# Nanobody contacts at a helix and strand of RelE/StbE

A lysine on a helix of the target, the mRNA interferase RelE/StbE from Bacillota, lay where CDR1 and CDR3 of the starting nanobody converged. All structures and binding effects described here were computed, and none was measured.

Target sequence: MKKTHKIIIEKKAAKFLASQPPEQQKRLARAISQLPEGNVIPLKGYKSLYRLRVGDYRIIFTIKENELLILVLSIGNRGDVYKKL

Starting nanobody: QVQLQESGGGLVQAGGSLRLSCAVSGINFSRYFFYWYRQAPGKQRELVAIIEPGGSEIYADSAKGRFTISRDNTKNTVYLQMDNLKPEDTAVYYCNAVDDSDSYWGQGTQVTVSS

The two are predicted to dock like this:
Amino acid sequence: MKKTHKIIIEKKAAKFLASQPPEQQKRLARAISQLPEGNVIPLKGYKSLYRLRVGDYRIIFTIKENELLILVLSIGNRGDVYKKL
Amino acid sequence: QVQLQESGGGLVQAGGSLRLSCAVSGINFSRYFFYWYRQAPGKQRELVAIIEPGGSEIYADSAKGRFTISRDNTKNTVYLQMDNLKPEDTAVYYCNAVDDSDSYWGQGTQVTVSS
């Protein structure tokens, strides 16, 4: 039973994505489009937050299963992505 | 030579709808990611939506539930259906094609939403 989640990228994450070189924009967008699949772990200490790893990038997202919705909250490099949690 | 030509902009009342088109030539259309961006006067350009080669869609929060991106690989055209338009949607809308290190931009089409 596999359902396709609608993917929403929040303003800060979208701004980060748009600031990256084109090659990395494609790589990040592809990885995001495949959520919740990929190199994903739950974040300890946070309810309903997950991390997707894409090379040196980290993508923070949440899943709203009742709405079949994935919200991409933050994108950043390795340690930097956590600075605003 | 790569060309991205946006069309379909114009003046519309709040609550109305517009469909933007981006006609593309000079690339292997089916391989490219397509983005819609917009830029209002005095503001930074912002992402609106992304559509991938396989048809998967990603939306900015501001577009959620109101805008729909689509692509037609037989017509080499990307669309942005904009419903329930608001004055804050007023901007120049740009189509952007991305594959690997390639990034191509259209010239933009003006959308003006009056109250």

Numbering is sequential along each chain rather than by an antibody scheme, and target residues are marked as such. The lysine, target K26, shared its helix with target P22, A29, R30 and S33, while a nearby strand presented target I7, I8 and I9. Each step modified the working design, the best one found up to that point.

## CDR2 and CDR3 along the helix

The first step combined E52L, E57P and I58L in CDR2. E52 had hydrogen-bonded to target S33, E57 had grazed target I7, and I58 had nestled among target I7, I9, A29, I32 and S33. Predicted binding was much weaker, and no reliable pose emerged. Proline may have strained the backbone, or leucine may have fitted the hydrophobic patch poorly, but the effects could not be separated.

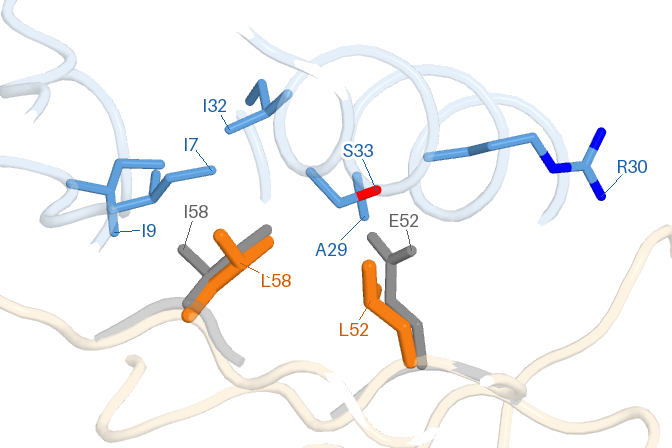
I58L and E52L near target I7, I9, A29 and S33, with old side chains in gray, new ones in orange and target residues in blue. These views use one predicted model apiece and draw its polar contacts as dashes; the text follows the consensus of the predictions, so the two can differ.

S103L altered a CDR3 serine that rested against target P22. The variant had far weaker predicted binding and could not be placed with confidence. Although leucine often packs well on proline, this position may have lacked room for it.

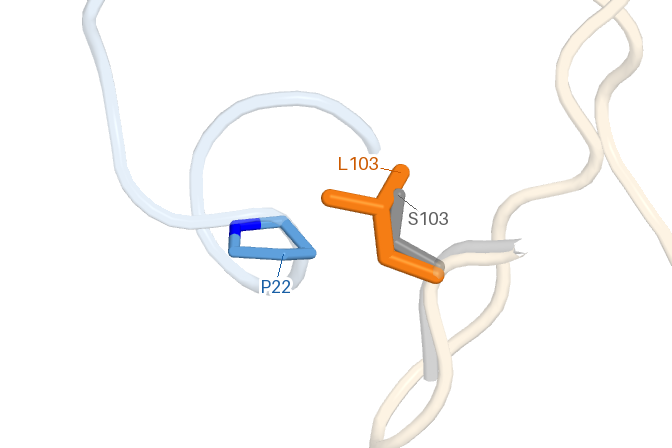
S103L beside target P22.

In CDR3, D99 formed a salt bridge with target K26. With D99P, predicted binding became much weaker, and the pose was uncertain. Proline removes the negative charge and restricts the backbone, and either effect could have unsettled the loop.

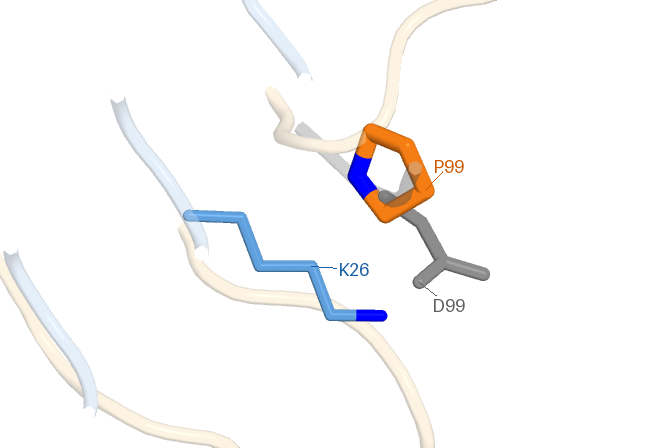
D99P near target K26.

S30R and F33D in CDR1 were next paired with G54N in CDR2. Of the original residues, only F33 made steady contact, lying across target K26, A29 and R30. Predicted binding was far weaker, with no dependable pose. An added arginine near a positively charged helix might have been unfavorable, but no single change could be held responsible.

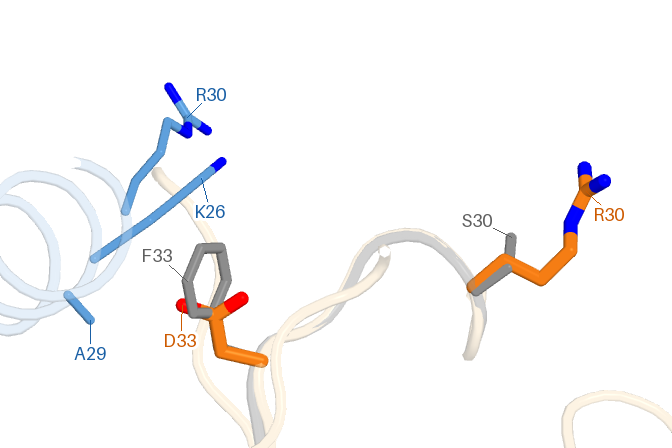
F33D and S30R with target K26, A29 and R30.

## The strand edge

Y59G removed the side chain from a CDR2 residue whose backbone hydrogen-bonded to the backbones of target I7 and I9. Predicted binding was about the same, and the working design was retained. Glycine preserved those bonds, while framework D61 gained contact with target E10 and framework K64 lost contact with target I8. The strand pairing apparently did not need the tyrosine ring.

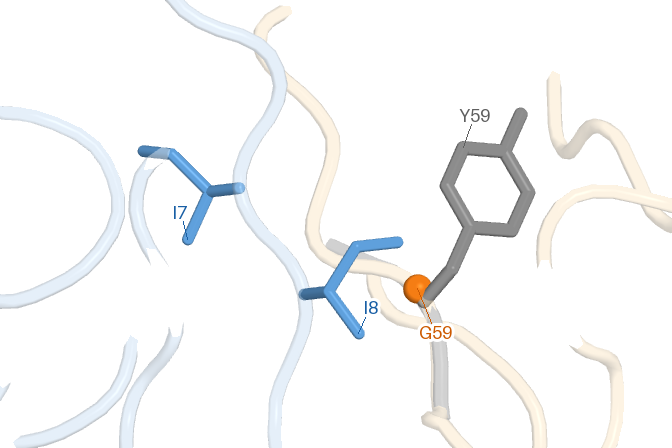
Y59G beside target I7 and I8.

Y59I placed a β-branched side chain on the same strand-pairing tyrosine position. Much weaker predicted binding followed, without a trustworthy pose. Since both tyrosine and glycine were tolerated, branching close to the backbone may have crowded the pairing.

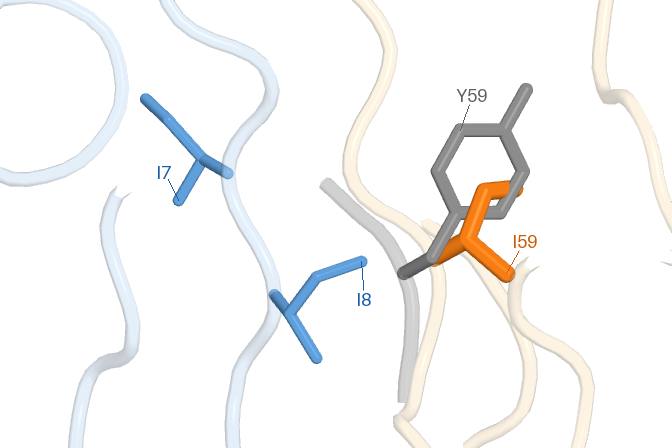
Y59I beside target I7 and I8.

## The helix face and adjoining hydrophobic patch

E52L was then made alone, replacing the glutamate that hydrogen-bonded to target S33. Predicted binding was much stronger, and the variant became the working design. L52 packed against target R30 and S33, suggesting that nonpolar contact with the arginine's aliphatic stem was worth more than a hydrogen bond from a charged group that is costly to desolvate. This also pointed to E57P, I58L or both as the liability in the first step.

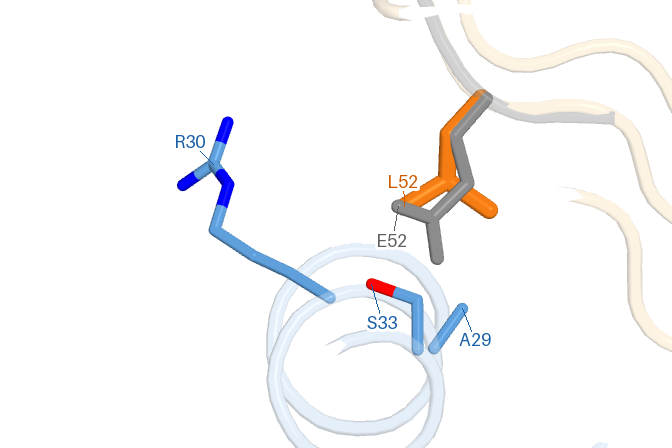
E52L against target A29, R30 and S33.

The following step joined L52D to V98F and D100T in CDR3. L52 had contacted target R30 and S33, V98 had touched target P22, and D100 had made a backbone hydrogen bond to target E23 and a salt bridge to target K26. The combination gave far weaker predicted binding and an uncertain pose. Lost nonpolar packing, added ring bulk and a missing charge were all plausible causes.

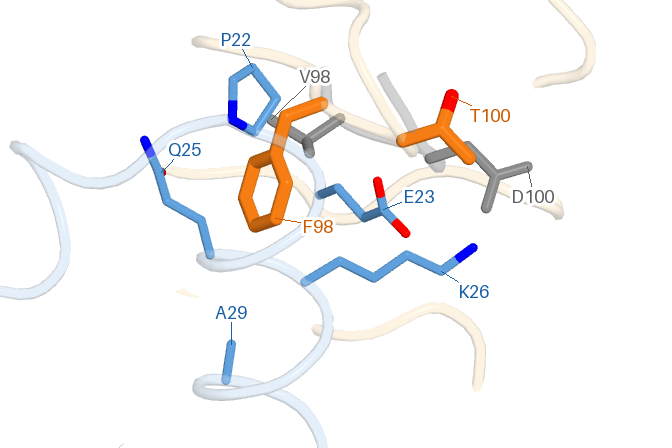
D100T and V98F near target P22, E23 and K26.

I58Q put an amide in place of the isoleucine seated among target I7, I9, A29, I32 and S33. Predicted binding was much weaker, and no reliable placement was found. This largely hydrophobic patch probably offered too few hydrogen-bond partners for a buried glutamine.

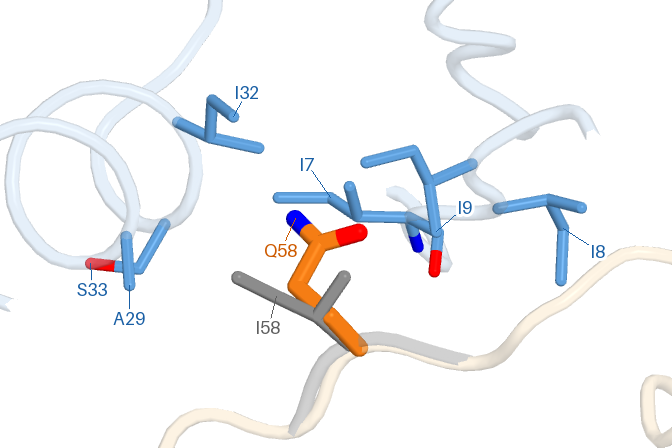
I58Q facing target I7, I9, A29, I32 and S33.

Y35, in CDR1, only brushed target Q25, K26 and A29. The change Y35L left predicted binding far weaker. L35 made no steady target contact, the pose shifted, and binder F33 lost contact with target R30. Despite its light contacts, the tyrosine may have supported neighboring side chains and so helped set the docking angle.

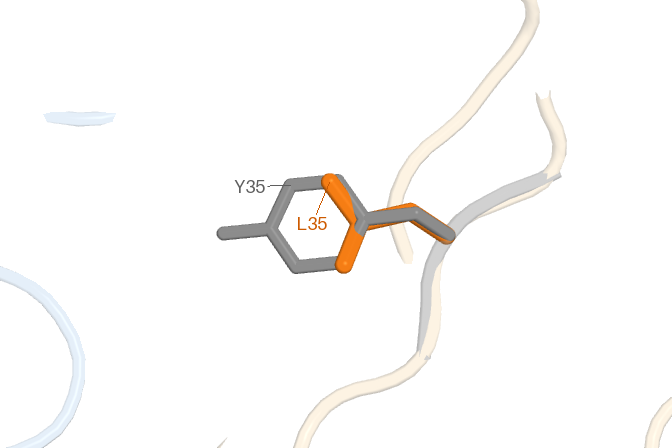
Y35L, with no target residue close enough to be drawn.

V98M lengthened the CDR3 side chain that touched target P22. Predicted binding was essentially unchanged, and the change was not kept. M98 reached target Q25 as well as P22, but the flexibility of methionine may have offset the extra contact.

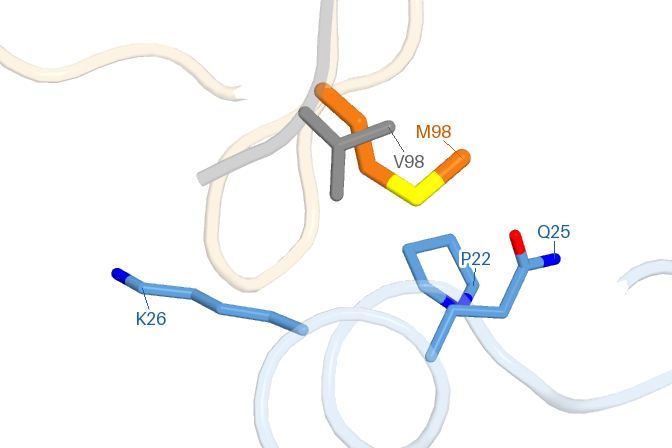
V98M near target P22, Q25 and K26.

Y35V, L52F and V98Y were introduced together. Y35 had skimmed target Q25, K26 and A29, L52 had lain against target R30 and S33, and V98 had met target P22. The result was much weaker predicted binding with no dependable pose. Removal of the Y35 ring could have contributed, as in Y35L, although crowding by either new ring was also possible.

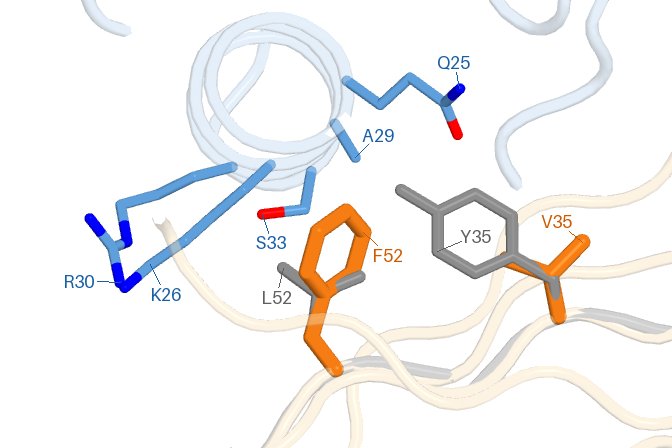
L52F and Y35V with target Q25, K26, A29, R30 and S33.

F33W enlarged the CDR1 ring covering target K26, A29 and R30. Predicted binding was weaker. W33 kept the same partners, but binder L52 lost its contact with target R30, so the larger indole may have interfered with its neighbor's packing.

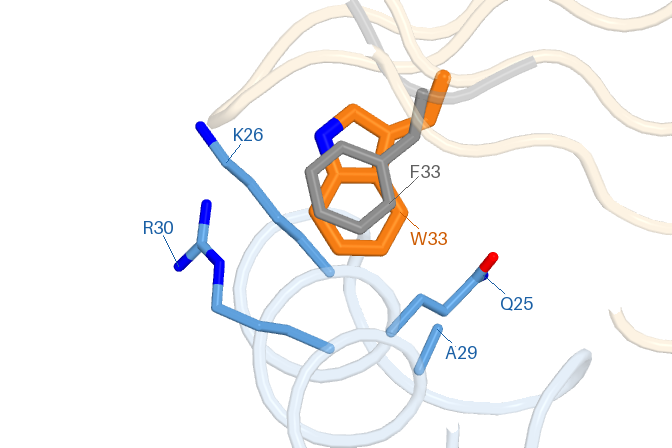
F33W over target K26, A29 and R30.

## The loops around target P22 and K26

V98L added a carbon to the valine resting on target P22. This made predicted binding stronger, and the change was carried forward. L98 packed against target P22 and Q25, as methionine had, so the contacts alone did not explain the difference. The less flexible, branched leucine may have filled the space at lower cost.

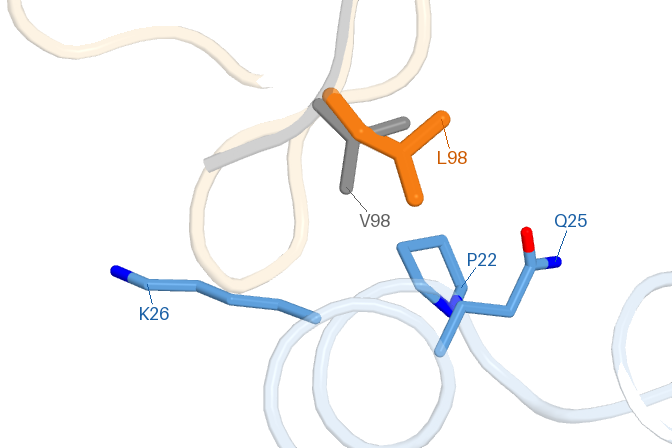
V98L near target P22, Q25 and K26.

D100W replaced the aspartate that bonded to the backbone of target E23 and paired with the charge of target K26. Predicted binding was far weaker. The backbone hydrogen bond survived, but the salt bridge was lost and the indole found no compensating contact. Both the missing charge and the added bulk may have mattered.

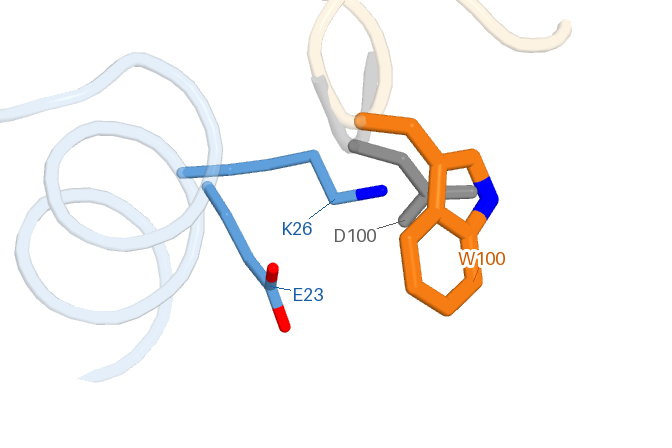
D100W near target E23 and K26.

L98Y exchanged the leucine on target P22 and Q25 for an aromatic residue. The variant showed much weaker predicted binding, and its pose was unresolved. Given that valine, methionine and leucine were accommodated, a rigid, hydroxyl-bearing ring was probably too large or too polar here.

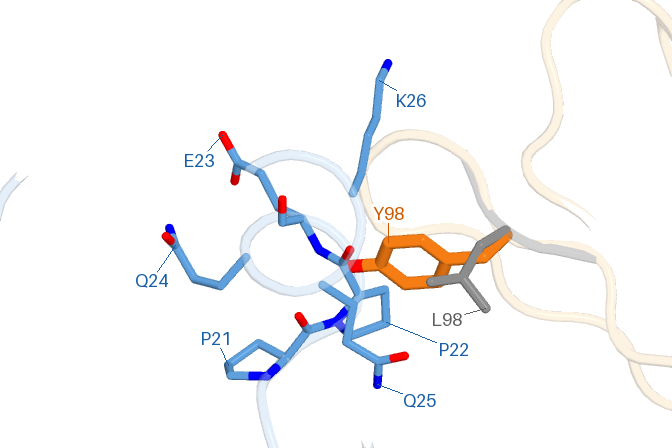
L98Y beside target P22, Q25 and K26.

F33D in CDR1 was combined with P53T and G54D in CDR2. F33 had covered target K26, A29 and R30, whereas P53 and G54 had no steady target contact. Predicted binding was stronger, and all three changes were adopted. D33 and T53 only grazed target K26 and R30, and D54 made no steady contact. Elsewhere, binder R31 gained a backbone hydrogen bond to target K26, L98 gained contact with that lysine, and L52 traded target S33 for A29. D100 lost its salt bridge, showing that it was dispensable in this setting. Added negative charge near the basic helix and closer seating of the loops may have helped, but no change could be credited individually.

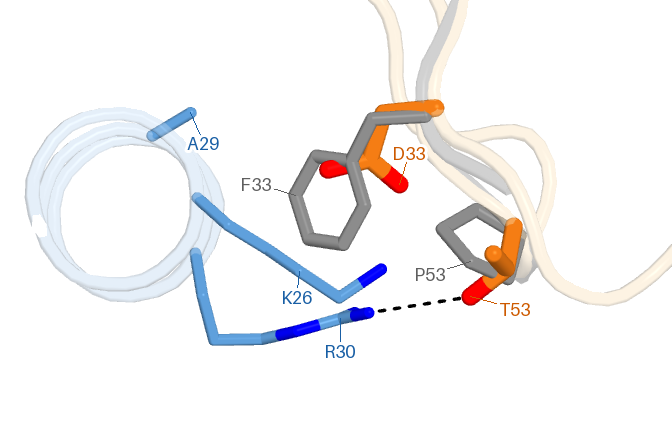
F33D and P53T near target K26, A29 and R30.

## Requirements of the site

The best design overall carried F33D, E52L, P53T, G54D and V98L. Its predicted binding was far stronger than that of the starting nanobody, and its interface was modelled with confidence.

Final nanobody: QVQLQESGGGLVQAGGSLRLSCAVSGINFSRYDFYWYRQAPGKQRELVAIILTDGSEIYADSAKGRFTISRDNTKNTVYLQMDNLKPEDTAVYYCNALDDSDSYWGQGTQVTVSS

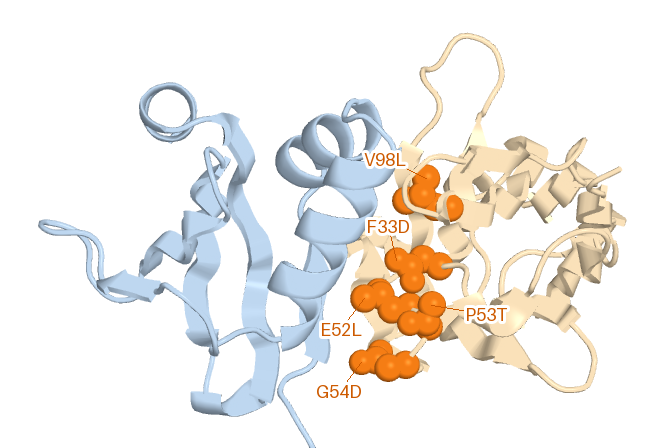
The final complex, with the target in pale blue, the binder in pale orange and side chains that differ from the start as orange spheres.

The predictions favored medium-sized aliphatic side chains at three binder positions: I58 in the patch between target strand and helix, L52 against target A29 and R30, and L98 against target P22, Q25 and K26. They also favored keeping D99 opposite target K26, D100 beside target E23, the tyrosine at 35 and the small serine at 103. Position 59 supplied backbone pairing with target I7 and I9 and accepted either tyrosine or glycine. Framework Y37, Q44, L47, D61 and K64 completed the interface but were never varied.

The predictions disfavored a polar amide at binder position 58, isoleucine at 59, proline at 99, leucine at 35 or 103, and bulky rings such as tryptophan at 33 or 100 and tyrosine at 98. Aspartate at 33 was favored only in the company of T53 and D54, in a design that already carried L52 and L98.